# Substitutions in a minibinder for cob(I)yrinic acid a,c-diamide adenosyltransferase

The target is cob(I)yrinic acid a,c-diamide adenosyltransferase from Eubacteriales. Its site is a mostly helical surface where leucines lie among polar and charged side chains.

Target sequence: MAHLKKGCLQIYCGDGKGKTTASVGLAVRAAGTGMKVYFCQVMKDGRSGEVEMLKKLGVNYHCCGERLGFFWNMTEEQKAAAARLYNQLFDEAVKTAAEEDYDLLVIDEFISAYNHGFIDQKKALHFFLNRPEHLEVVLTGREPGEELLELADYVTEMRKVKHPFDQGIPARKGIEL

Starting binder, 67 residues: ELRISVEEEPGQISLLIILTWKEGGLLNRIMIYIKVRRNKDGSLTITIKIYIRINGRRFRRTIRIRV

In silico complex, binder last:
């Protein structure tokens, strides 16, 4: 199986719906063409509807195993625990993707963890700059900082125009969850 | 603001330098990544990646040198 000649760094960002869905869609397309896909979800418990389908397609899926809550509600002990867990998840993902010759690495919700220091920023930047040339990387999250935007080859912004939450409709299984 | 980080692995060392400043309300940035890797034949491969954003203009370049 032939690798990509050049793996790009992609960012799906913005305040609108679709960031995770787009990354899942790309993972499905890549897997369907025979690519080796690693899909990692930061800050998620692995219970959303796409997880079992990704696994059935042969995607190597990992997550934190539990939702740790919002960082502004965390104690310093909870922040330290989250940092250890998110860094471990990141470290394992990047090591495996590089050493086991993956074609696509998706890190869903990376941006918030990176911005708030839960993932070691210097280590992450060194990885993005030093990753295997054929490895495609997709990062998702609301507000990427300028340094990540500068490194990215694709930046796609999902802009919220209208949202049912503003009308009192909560998250619905199979759609938002 | 100047940020510098070094990463070392067997047979490889890399350096990342990020200089960021504001001028006239515009954010400027120079990022320089330098990797030195020892090849099997004892030669060195030096990779330099340069990312520049100055006054809204962007420039990037990768340079590879074998010594």
């Amino acid at each position: 199986m032939a690798h990509l000649k050049k793996g790009c760094l992609q960012i799906y960002c913005g305040d609108g719906k679709g960031k995770t869905t787009a990354s899942v869609g790309l993972a499905v397309r890549a897997a369907g063409t025979g690519m080796k896909v690693y899909f990692c979800q930061v800050m998620k418990d692995g219970r959303s509807g796409e997880v079992e389908m990704l696994k059935k397609l042969g995607v190597n899926y990992h997550c934190c195993g539990e939702r740790l809550g919002f960082f502004w509600n965390m104690t310093e002990e909870q922040k330290a625990a989250a940092a250890r867990l998110y860094n471990q998840l990141f470290d394992e993902a990047v090591k495996t993707a590089a050493e086991e010759d993956y074609d696509l690495l998706v890190i869903d919700e990376f941006i918030s963890a990176y911005n708030h220091g839960f993932i070691d920023q210097k280590k992450a930047l060194h990885f993005f700059l030093n990753r295997p040339e054929h490895l495609e990387v997709v990062l998702t999250g609301r507000e990427p900082g300028e340094e990540l935007l500068e490194l990215a080859d694709y930046v796609t912004e999902m802009r919220k125009v209208k949202h049912p939450f503003d009308q009192g409709i909560p998250a619905r299984k199979g759609i938002e969850l | 603001e100047l940020r510098i980080s070094v990463e070392e692995e067997p047979g490889q060392i890399s350096l990342l330098i990020i200089l960021t400043w504001k001028e006239g309300g515009l954010l400027n940035r120079i990022m320089i990544y330098i990797k030195v890797r020892r090849n099997k034949d004892g030669s060195l491969t030096i990779t330099i990646k340069i990312y520049i954003r100055i006054n809204g203009r962007r420039f990037r370049r990768t340079i590879r040198i074998r010594v």

The binder faces the site with five strands. Each trial makes one substitution in the reference, the best design so far. All structures and outcomes here are computed, and no binding has been measured.

## Trial 1: Y to K at position 33

Q: What happens when lysine replaces this strand 3 tyrosine?

A: The variant ranks far worse. Binder Y33 rests against target L129 and hydrogen-bonds to target N130, whereas the lysine variant cannot be placed reliably. A flexible, charged chain is probably a poor cover for the leucine.

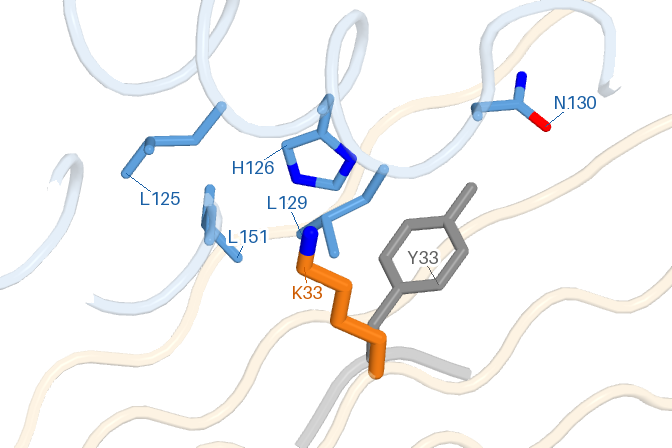
Y to K at position 33, overlaid on the reference pose near target H126, L129 and N130, with the old side chain gray, the new one orange and target residues blue. Throughout, dashed lines are the polar contacts of just the one model drawn; a bond that most other predictions lack is treated as absent in the text.

## Trial 2: M to F at position 31

Q: How does phenylalanine fare here on strand 3?

A: The ranking is essentially unchanged. Methionine touches target L151, and the ring also reaches target E147 and E150. Binder R53 gains contact with target E150 while binder Y51 loses it. Either hydrophobic side chain seems adequate, and M31 stays.

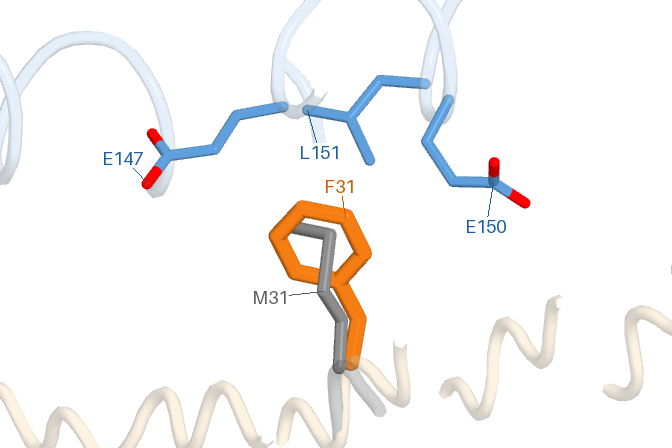
M to F at position 31, with target E147, E150 and L151.

## Trial 3: R to K at position 64

Q: Does it matter which basic residue sits here on strand 5?

A: The two rank about equally. Lysine keeps the positive charge and reproduces arginine's salt bridge to target E133, in a loop. The reference retains R64.

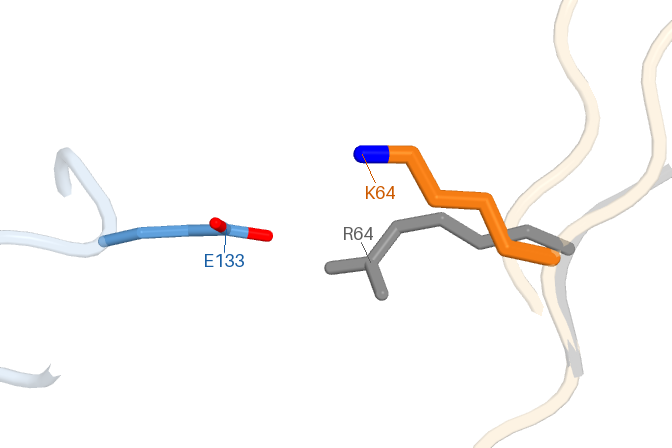
R to K at position 64, with target E133.

## Trial 4: E to F at position 7

Q: What follows from trading a strand 1 acid for an aromatic ring?

A: The modelled interface improves, and this variant becomes the reference. Glutamate lies against target H126, while phenylalanine covers both H126 and K122, plausibly a better match for a histidine ring and a lysine's hydrocarbon stem.

Nearby hydrogen bonds rearrange. Target H126 exchanges binder S5 and S14 for binder E9 and Y33, and binder Q12 bonds to target N130. Binder S5 also eases away from target K122.

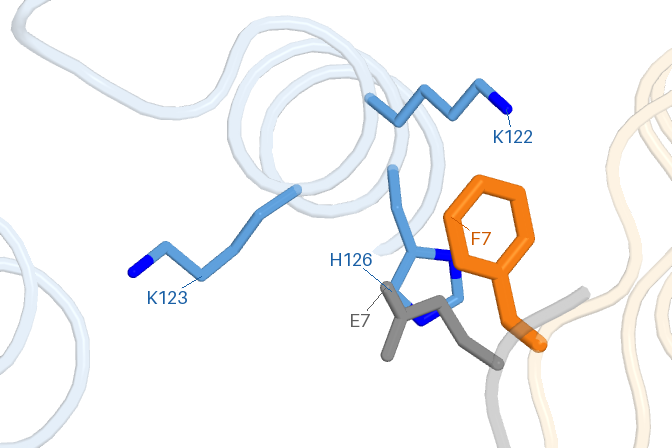
E to F at position 7, with target K122, K123 and H126.

## Trial 5: L to M at position 16

Q: How does methionine compare with leucine on strand 2?

A: It performs about the same in silico. Both side chains nestle against target L125 and L129, suggesting that this nonpolar patch accepts either shape. L16 is kept.

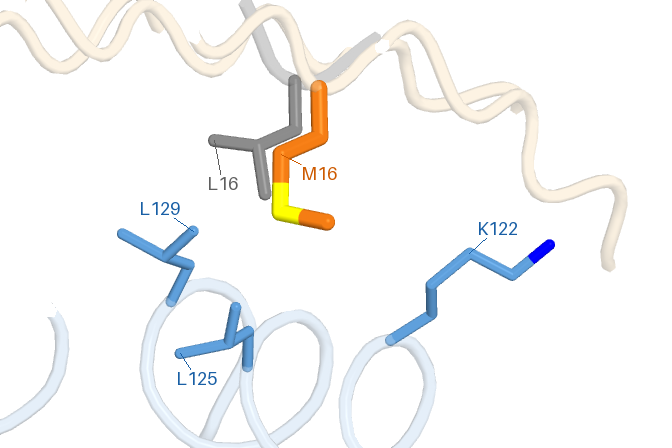
L to M at position 16, with target K122, L125 and L129.

## Trial 6: K to Y at position 35

Q: What does tyrosine do in place of this strand 3 lysine?

A: It underperforms in silico and is dropped. Lysine hydrogen-bonds to target N130, but tyrosine only leans against it, as binder Y33 now does too. The extra packing apparently fails to replace the polar bond.

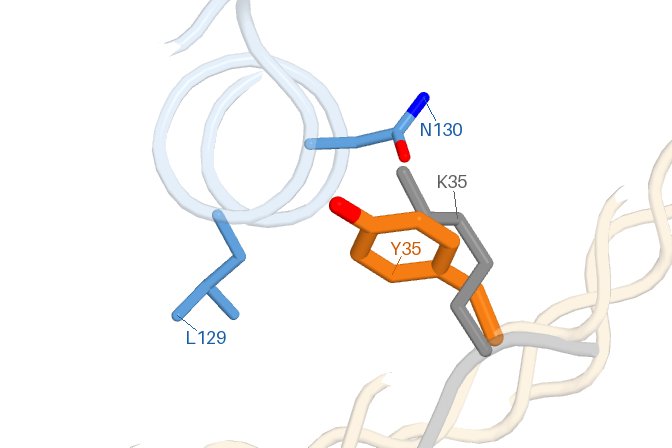
K to Y at position 35, with target L129 and N130.

## Trial 7: Y to M at position 33

Q: How does the design respond to methionine here?

A: The modelled interface deteriorates, so Y33 stays. Methionine touches target H126, L129 and N130 but cannot make tyrosine's hydrogen bond to H126. Binder E9 and Q12 also lose their hydrogen bonds, and binder L16 leaves target L125. New contacts from binder F7 to target K123 and binder S14 to target H126 do not appear to compensate. Hydrophobicity alone seems insufficient here.

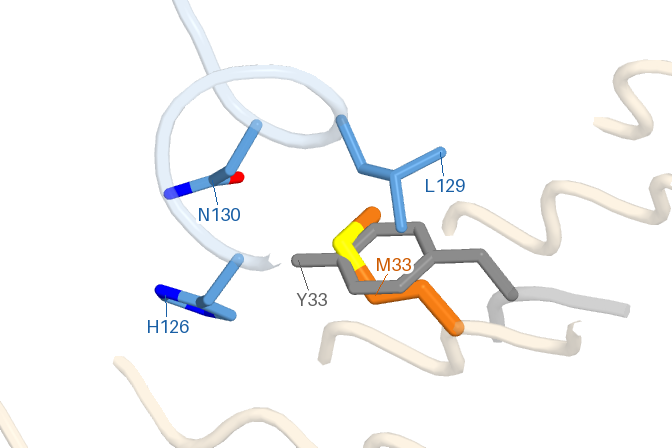
Y to M at position 33, with target H126, L129 and N130.

## Trial 8: S to K at position 5

Q: What is the effect of lysine at this strand 1 position?

A: The design ranks far worse and is discarded. Serine only grazes target K122, and with lysine the prediction finds no dependable binding arrangement. Crowding or repulsion between the lysines could be responsible, though no contacts are available to confirm it.

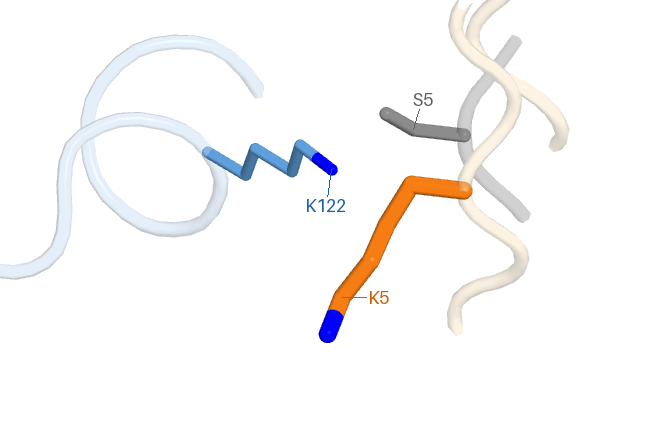
S to K at position 5, with target K122.

## Trial 9: Y to Q at position 33

Q: What if glutamine takes the tyrosine's place?

A: It underperforms by a wide margin in silico, and Y33 remains. Tyrosine bonds to target H126 and covers both it and target L129, while the glutamine variant's position on the target is uncertain. An amide can form hydrogen bonds, but presumably lacks the broad nonpolar face needed here.

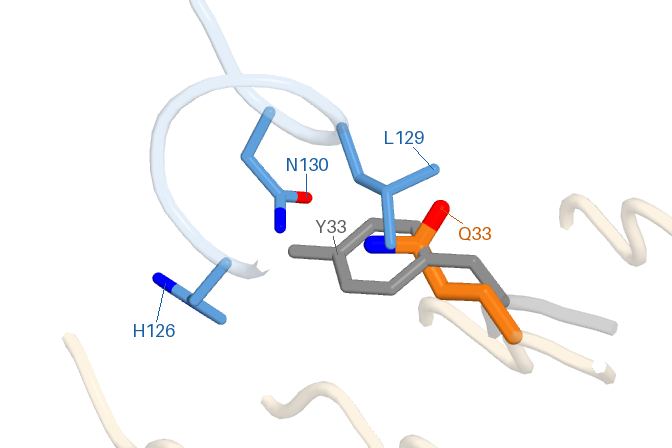
Y to Q at position 33, with target H126, L129 and N130.

## Trial 10: R to Y at position 64

Q: What comes of removing the charge at this position?

A: The ranking holds about level, and R64 is retained. Tyrosine offers target E133 a hydrogen bond in place of the salt bridge. Together with the lysine result, this suggests that a neutral polar partner serves as well as a charged one.

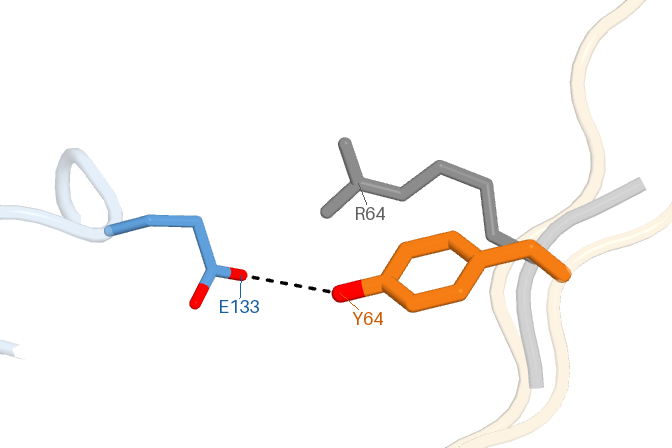
R to Y at position 64, with target E133.

## Trial 11: Q to E at position 12

Q: How does an acid compare with an amide on strand 2?

A: The acid ranks worse, so Q12 stays. Glutamine hydrogen-bonds to target N130, which glutamate merely brushes, and binder E9 loses its bond to target H126. The missing amide donor or the added negative charge may unsettle this polar cluster.

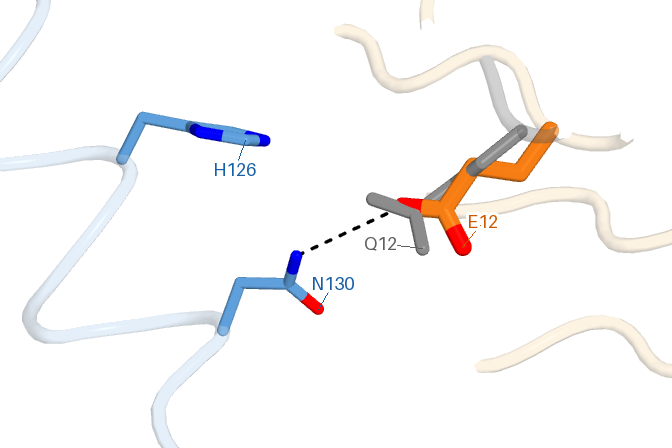
Q to E at position 12, with target H126 and N130.

## Trial 12: Y to K at position 51

Q: What results from lysine replacing this strand 4 tyrosine?

A: The modelled interface deteriorates, and Y51 is kept. The ring spans target L129, E150 and L151, whereas lysine reaches only L151. Despite the acid nearby, a broad surface linking the target's helices seems more useful than a positive charge.

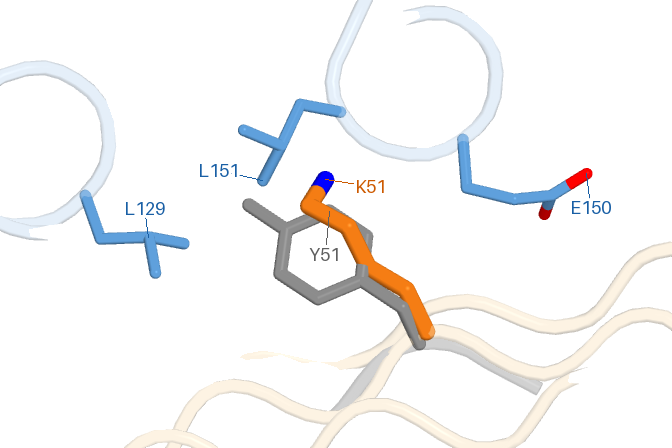
Y to K at position 51, with target L129, E150 and L151.

## Trial 13: F to H at position 7

Q: How does histidine's ring compare with phenylalanine's?

A: Histidine ranks worse, leaving F7 in place. It keeps contact with target H126 but loses target K122, which binder S5 takes up. The hydrogen bonds to target H126 revert from binder E9 and Y33 to binder S5 and S14. This resembles the glutamate arrangement, suggesting that the larger, nonpolar ring is what helps.

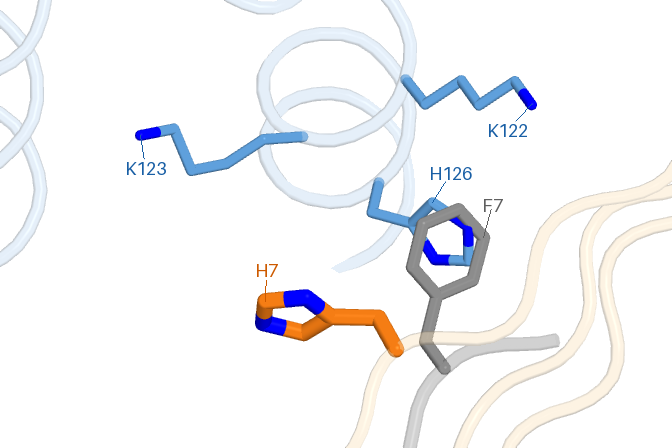
F to H at position 7, with target K122, K123 and H126.

## Trial 14: R to I at position 29

Q: What happens with isoleucine instead of this strand 3 arginine?

A: The variant outperforms the reference in silico and replaces it. Arginine lies along target E146 and E147 without forming a salt bridge. Isoleucine keeps those contacts and adds target E150, probably fitting the glutamates' hydrocarbon stems better.

Binder R53 gains a salt bridge to target E150, and binder S5 settles against target K122. Binder Q12 loses its bond to target N130, so that bond is apparently dispensable.

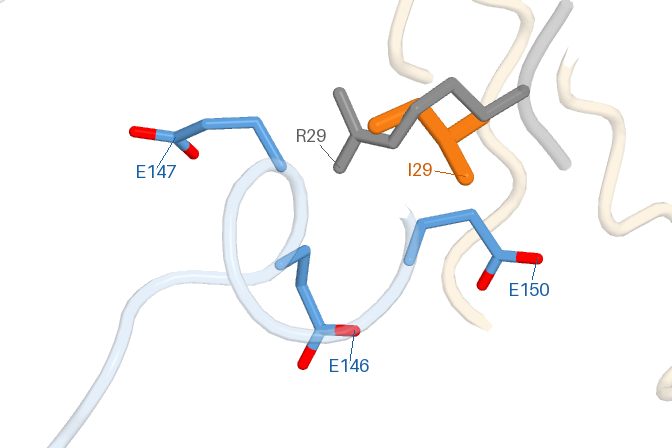
R to I at position 29, with target E146, E147 and E150.

## Trial 15: Y to W at position 33

Q: How does tryptophan fare at this position?

A: It ranks better and becomes the reference. Like tyrosine, it hydrogen-bonds to target H126 and lies against H126, L129 and N130. Target L129 gains side-chain contact with binder K49 and loses it with binder L16. Such similar contacts do not explain the gain, although the larger ring may cover the patch more fully.

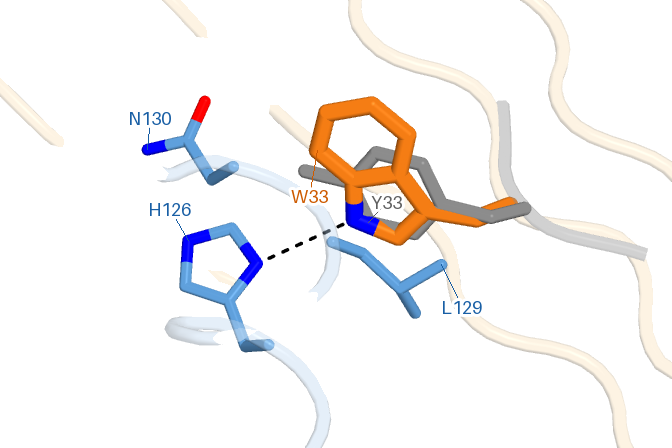
Y to W at position 33, with target H126, L129 and N130.

## The final design

The best design carries E to F at position 7, R to I at position 29 and Y to W at position 33. It ranks far better than the start, and its interface is predicted with confidence.

Final sequence: ELRISVFEEPGQISLLIILTWKEGGLLNIIMIWIKVRRNKDGSLTITIKIYIRINGRRFRRTIRIRV

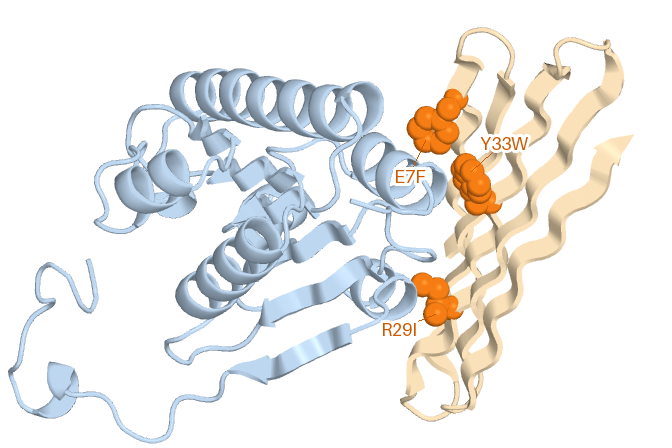
The final complex, with the target pale blue, the binder pale orange and side chains that differ from the start shown as orange spheres.

## What this target wants from a binder

The predictions favor aromatic cover over target K122, H126, L129 and L151. Binder position 33 does best with a large aromatic hydrogen-bond donor, tryptophan ahead of tyrosine. Position 7 prefers phenylalanine, and position 51 prefers tyrosine to lysine. Nonpolar side chains complete this core: isoleucine at 29, leucine or methionine at 16, and methionine or phenylalanine at 31.

Around the core, the models favor a hydrogen bond from binder K35 to target N130, and glutamine over glutamate at binder position 12. Position 64 accepts arginine, lysine or tyrosine opposite target E133. Binder R3, R53, R58 and R60 form salt bridges with target E147, E146, E150 and D153, and binder K49 bonds to the backbone of target L129, though none of these positions is varied.

The predictions argue most strongly against lysine at binder position 5 and lysine or glutamine at 33. They also disfavor methionine at 33, glutamate or histidine at 7, and tyrosine at 35.